# A minibinder meets the charged surface of NapF

An arginine juts from a helix of the target, the ferredoxin-type protein NapF of Escherichia coli O157:H7, one turn away from an aspartate. It offers a partner both a positive charge and a long side chain to lie against.

Target sequence: MKIDASRRGILTGRWRKASNGIRPPWSGDESHFLTHCTRCDACINACENNILQRGAGGYPSVNFKNNECSFCYACAQACPESLFSPRHTRAWDLQFTIGDACLAYQSVECRRCQDSCEPMAIIFRPTLSGIYQPQLNSQLCNGCGACAASCPVSAITAEYLHAH

Starting minibinder, 68 residues: DFKEYLRRQGNDHLLRLVERIERRARRDPDAGRELAERAERIKERYVSDELARGYDEFVRELFRRVRQ

The two are predicted to dock like this:
Amino acid sequence: MKIDASRRGILTGRWRKASNGIRPPWSGDESHFLTHCTRCDACINACENNILQRGAGGYPSVNFKNNECSFCYACAQACPESLFSPRHTRAWDLQFTIGDACLAYQSVECRRCQDSCEPMAIIFRPTLSGIYQPQLNSQLCNGCGACAASCPVSAITAEYLHAH
Amino acid sequence: DFKEYLRRQGNDHLLRLVERIERRARRDPDAGRELAERAERIKERYVSDELARGYDEFVRELFRRVRQ
């Protein structure tokens, strides 16, 4: 029997609110995490970069506005329910999208996202106007959020690469 | 210290860039060449003449520690 998580979230209200956020790295399956998380804030308090906050439904949520994930695993180690996957597994499958507010799309020179991207997932390609514009290769992206944190106009947003 | 100076100025972007280099240097002792090239690009794009001396000192001290 297949249950559409989107419809289930609508029916339960609480799940729908929580499902609009991004869980901490290594959280694994969204449904499993939300079912077993006790909302104790241990992972939030453990994050040295302060990117975790209490989100909808009281569940931990990631905010890349001011900082990035350093992949330190501290949030996972702090969880008393041991809900997090092993450190050597992939932390996230996130997709970052560079939106219309991007200064380069408005012919203003800016390289902050590229300069912040350790895996070099962001390249700039020429346009007809001669101003180079960013292109993000999600296959190279590690999900750290540095590009979003560095953007002076908050043009970069994150979502899960695949719906859960 | 240079990072505290940046913090007080509200120069958050440069502060995050130098903190990232520092974190990488501690974590990955073999990344010295890559980090040096990154530090030079950062200087070209984000370090004003006023900040250049402090930045150069920070980078020099960081790489001295890594080579040990």

That arginine is target R112, and binder H13 rests on it. Further along the binder's second helix, R20 and R23 form salt bridges with target E68, while R45 and Y46 of the third helix meet target D115. Every structure and outcome here is a computed prediction, and none is a laboratory measurement. Each mutant is made from the current lead, the best design so far, and compared with it.

## The polar contacts of helices 2 and 3

The first mutant, R to L at position 27 with Y to D at position 46, leaves predicted binding about the same. Binder L27 finds target C72, while D46 gives up the tyrosine's contacts with target R112 and D115. New salt bridges from binder D12 and R16 may compensate. The starting design remains the lead.

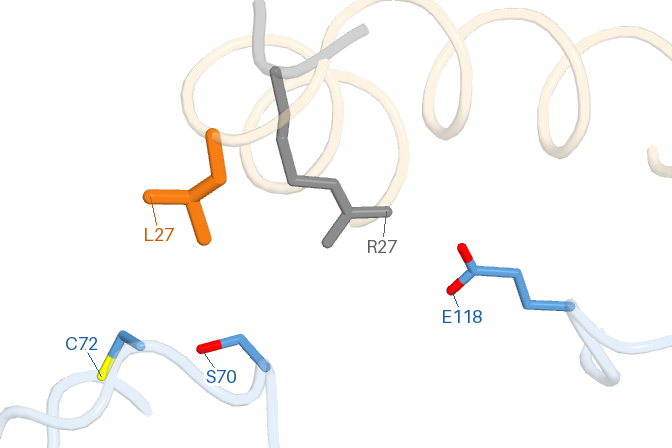
R to L at position 27 beside target S70, C72 and E118, with the old side chain gray, the new one orange and target residues blue. These views use one predicted model apiece and draw its polar contacts as dashes; the text goes by what most predictions agree on, which may be fewer bonds.

Changing R to N at position 24 and Y to N at position 46 is expected to hurt. Binder R24 lay against target E118 and Y46 hydrogen-bonded to target D115, but now the binder cannot be placed reliably. Asparagine may be too short for these jobs, though neither mutation is tested alone.

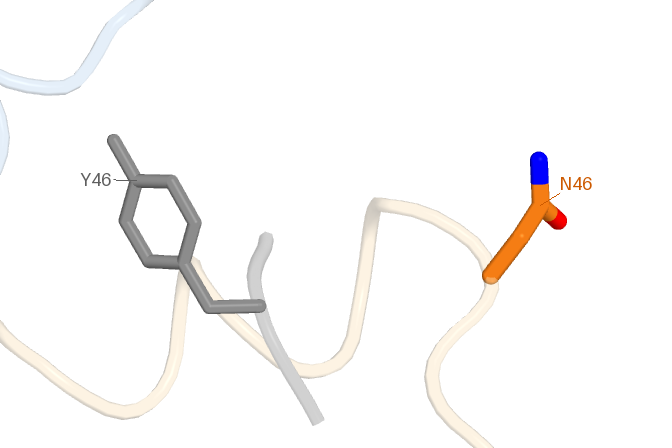
Y to N at position 46, with the old binder overlaid on the new pose.

With H to Y at position 13, R to Y at position 20 and R to E at position 27, the modelled interaction gets weaker. The pose is again uncertain. One plausible cost is that tyrosine cannot replace the salt bridge from binder R20 to target E68.

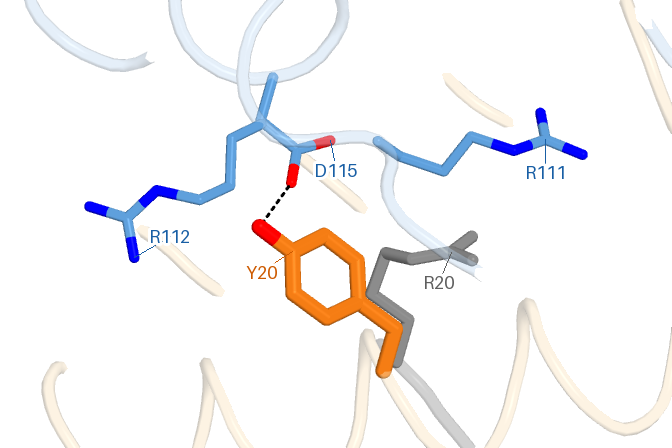
R to Y at position 20 near target R111, R112 and D115, with the old binder overlaid on the new pose.

H to W at position 13, paired with R to T at position 45, makes little predicted difference. The binder shifts, and its tryptophan touches target S150 as well as R112. Binder T45 avoids the like charge of target R111 but forfeits the salt bridge to target D115, so gains and losses may cancel.

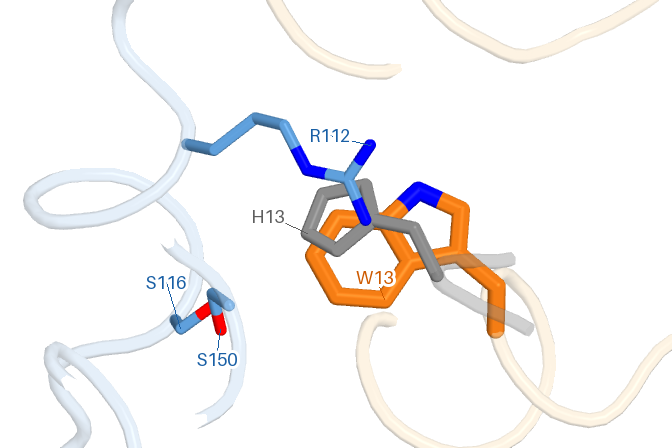
H to W at position 13 with target R112, S116 and S150.

## Helix 3 and its neighbors

Together, A to L at position 39, Y to F at position 55 and V to L at position 66 give a predicted gain. Binder L39 only grazes target D115, and the other two, in helix 4, make no lasting target contact. Elsewhere, binder D12 pairs with target R112, and binder H13 takes over from Y46 in hydrogen bonding to target D115. The more hydrophobic side chains may adjust the binder's internal packing. All three are carried forward in the new lead.

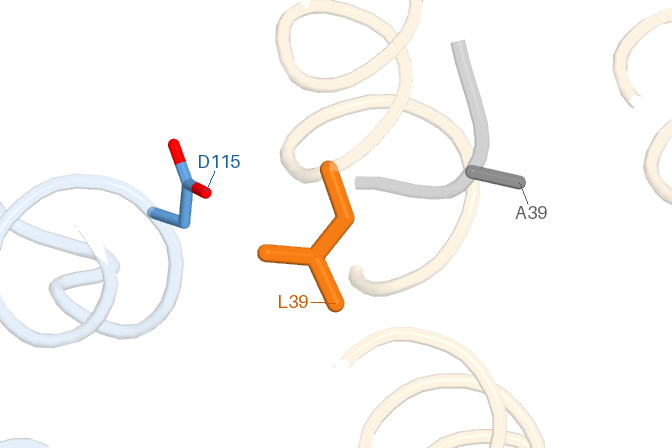
A to L at position 39 near target D115, with the old binder overlaid on the new pose.

R to T at position 23 with L to Y at position 35 brings a large predicted loss. Binder R23 had hydrogen-bonded to target N49 and N67 and formed a salt bridge with E68; threonine keeps none of this. Binder Y35 hydrogen-bonds to target E118, where leucine had packed, and the pose moves. Losing the arginine's polar network is a likely cause, but the bulkier tyrosine could contribute.

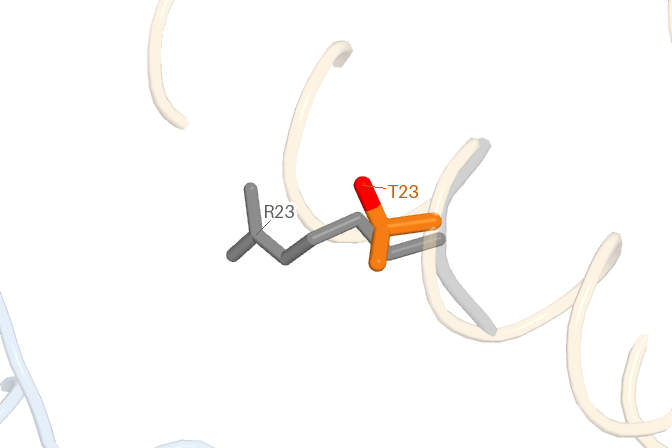
R to T at position 23, with the old binder overlaid on the new pose.

## The near end of helix 2, by target R112

Mutating E to L at position 19 leaves the modelled interaction about as strong. Neither side chain holds on to the target, and the contacts that rearrange nearby appear to balance. The current lead keeps E19.

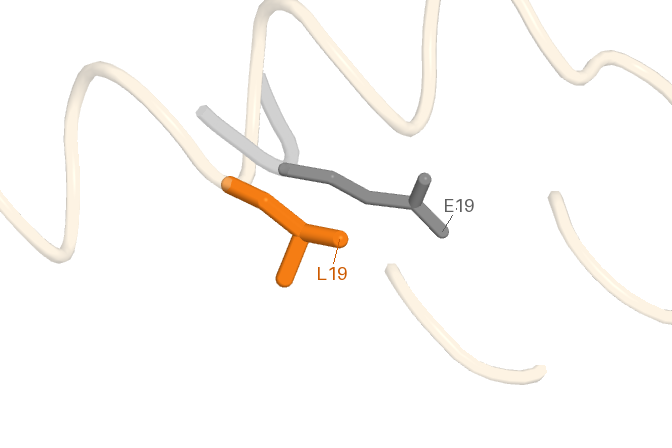
E to L at binder position 19.

D to W at position 12 and R to K at position 16 are together expected to hurt. Binder W12 loses the aspartate's salt bridge to target R112. Binder K16 still reaches the backbone of target N66 and lies against A149 and S150, but lacks the arginine's pairing with target E68. Either missing charge pair could matter.

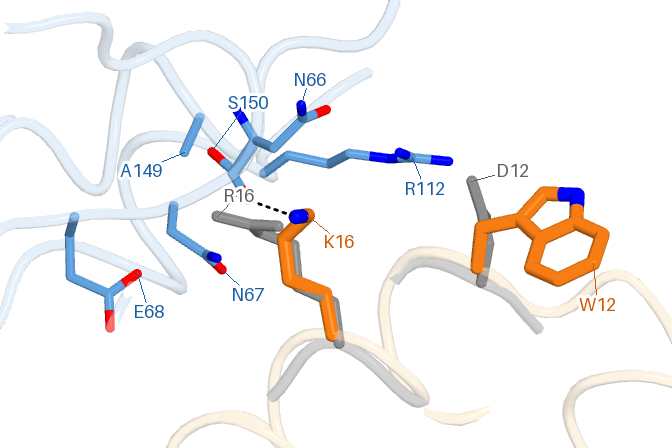
R to K at position 16 and D to W at position 12, among target N66, E68, R112, A149 and S150.

When D to W at position 12 comes with H to S at position 13, the modelled interaction weakens. The salt bridge to target R112 goes again, and the small serine only brushes that arginine and drops the hydrogen bond to target D115. The binder shifts, perhaps because this end of the helix has lost its support.

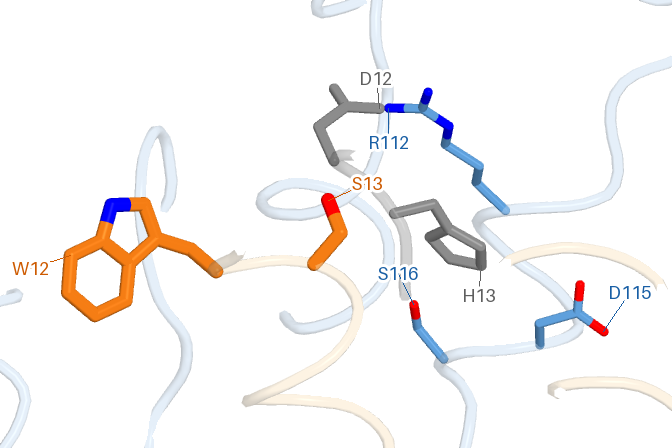
H to S at position 13 and D to W at position 12, with target R112, D115 and S116.

H to F at position 13, on its own, produces a large predicted gain and becomes the current lead. Histidine touched target R112 and hydrogen-bonded to D115; phenylalanine lies against both R112 and S150. The pose adjusts, letting binder R27 and R38 reach target E118, while binder D12 loses its salt bridge. A flat, nonpolar ring can cover an arginine's carbon chain or stack on its planar tip, which seems to be worth more here than the histidine's hydrogen bond.

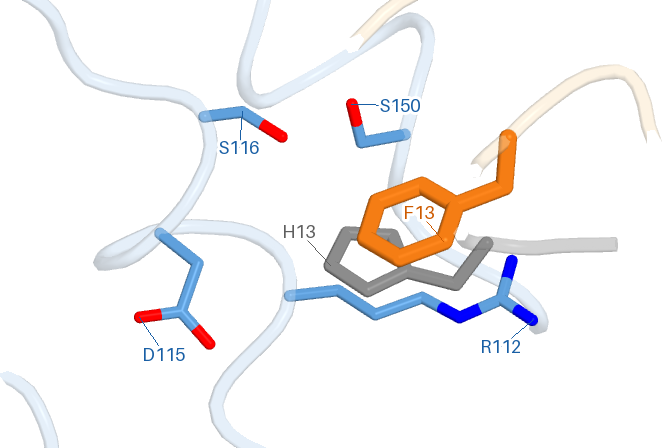
H to F at position 13 with target R112, D115, S116 and S150.

## The binding face and the residues behind it

Changing R to I at position 33 and F to W at position 58 is expected to help, and both join the current lead. Neither position steadily touches the target, before or after. However, binder R20 gains a hydrogen bond to the backbone of target S116, and binder L35 and I42 settle against target E118 and D115, respectively. The effect is presumably indirect, through the arrangement of the helices.

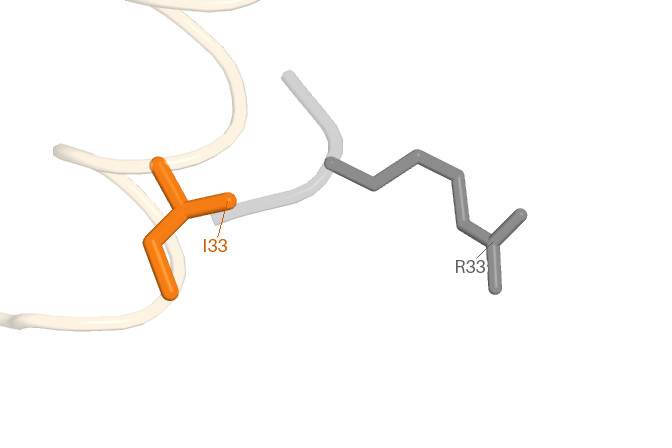
R to I at position 33, with the old binder overlaid on the new pose.

With F to Y at position 13 and R to T at position 20, the modelled interaction gets much weaker. No dependable pose emerges. Binder R20 had bridged target E68 and E118 while bonding to the backbone of S116, a job that short, neutral threonine cannot do. The added hydroxyl may also sit poorly by target R112 and S150, but Y13 has only appeared alongside the loss of R20, so the two effects cannot be separated.

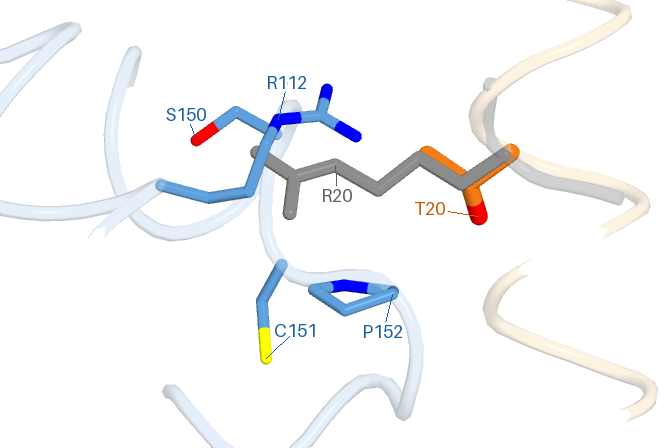
R to T at position 20 near target R112, S150, C151 and P152, with the old binder overlaid on the new pose.

D to G at position 12 is predicted to be roughly neutral. In the current lead, binder D12 has already let go of target R112, so glycine has no salt bridge to remove. The aspartate stays.

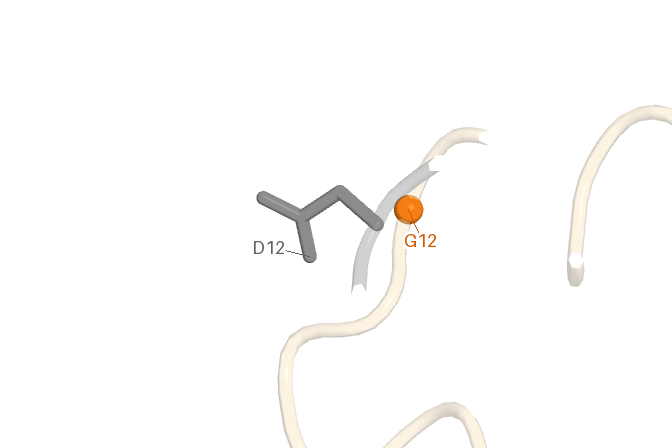
D to G at binder position 12.

The mutant combining K to R at position 3, V to A at position 18 and E to A at position 19 suffers a large predicted loss. None of these positions has a lasting target contact, so direct interactions do not explain it. Binder R20 does lose its salt bridge to target E68, and binder R24 its packing on target E118. Possibly the smaller side chains leave helix 2 less well supported.

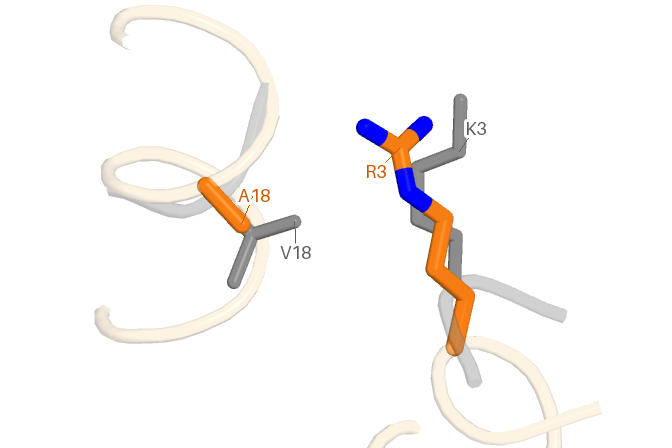
K to R at position 3 and V to A at position 18 of the binder.

## Around target S116 and S150

L to I at position 17 is expected neither to help nor to hurt. Leucine skimmed target D115 and S116, and isoleucine sits more closely on S116, while binder R24 stops packing against target E118. Either hydrophobic shape seems acceptable, and the current lead keeps L17.

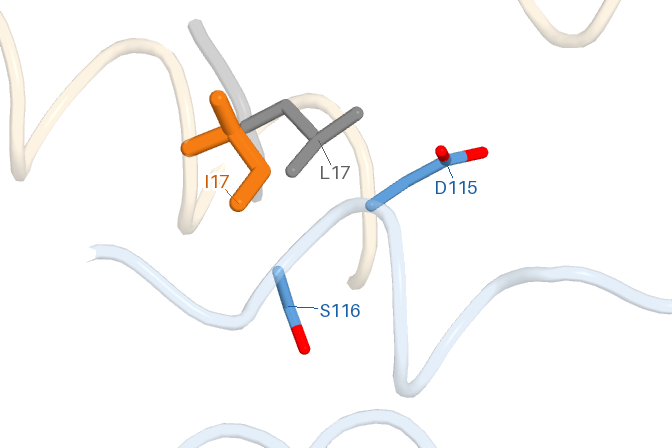
L to I at position 17 with target D115 and S116.

Changing F to H at position 13 weakens the modelled interaction. Histidine still rests on target R112 but no longer on S150, and new hydrogen bonds from binder R23 and R38 evidently do not make up the difference. This single mutation supports the preference for phenylalanine in a second background.

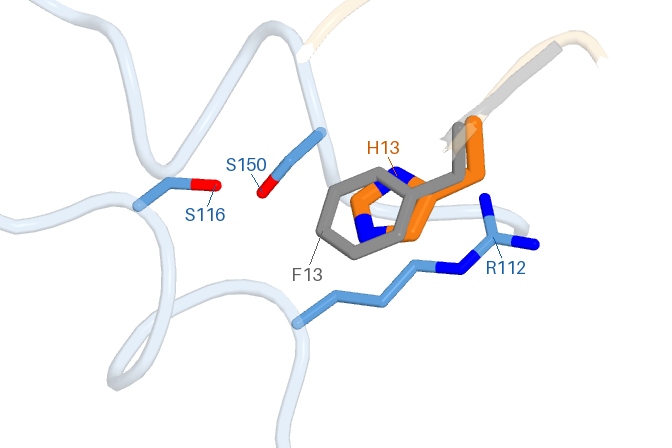
F to H at position 13 with target R112, S116 and S150.

## Helices 1 and 4, beyond the edge of the interface

Y to H at position 5, Q to E at position 9 and A to Q at position 52 yield no clear predicted change. None engages the target steadily, before or after. Binder R16 trades the backbone of target N66 for contacts with E68 and S150, apparently without net benefit, and the mutations are not kept.

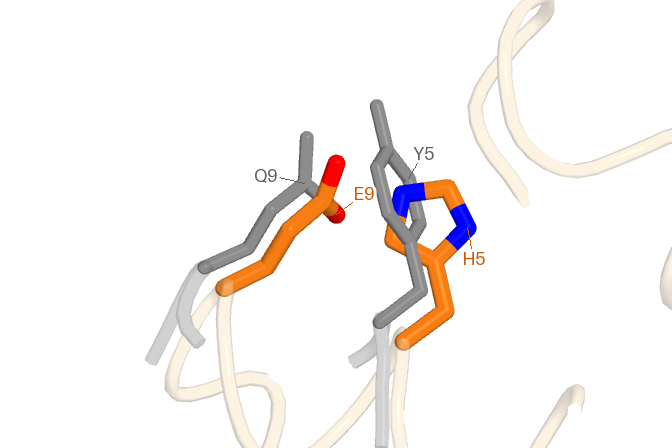
Y to H at position 5 and Q to E at position 9 of the binder.

## The whole interface

The best design overall carries H to F at position 13, R to I at position 33, A to L at position 39, Y to F at position 55, F to W at position 58 and V to L at position 66. Its modelled interaction is far stronger than that of the starting design, and its interface is predicted with confidence.

Final sequence: DFKEYLRRQGNDFLLRLVERIERRARRDPDAGIELAERLERIKERYVSDELARGFDEWVRELFRRLRQ

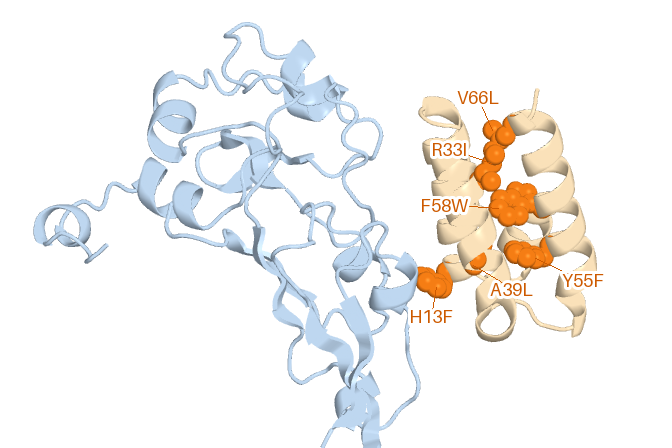
The final complex, with the target pale blue, the binder pale orange and side chains that differ from the start as orange spheres.

Against NapF, the predictions favor a nonpolar aromatic ring at binder position 13, lying on target R112 and S150. Phenylalanine has the clearest support; tryptophan reaches the same residues but is tried only in a neutral double mutant.

Beside that ring, they favor long, positive side chains along helix 2. Binder R16 bonds to the target backbone at N66 and A149, R20 spans target E68 and E118, and binder R23, R24 and R27 pair with target E68, E118 and E48, respectively. Helix 3 completes the surface, with binder L35 and R38 at target E118, and binder I42, R45 and Y46 around target D115.

The predictions argue against histidine or serine at position 13 and against replacing binder R16, R20, R23 or R24, although the serine and arginine evidence comes from combined mutations. Positions without target contacts also deserve care: the sets that put hydrophobic residues into helices 3 and 4 are expected to help, whereas the set that trims V18 and E19 to alanine is expected to hurt badly.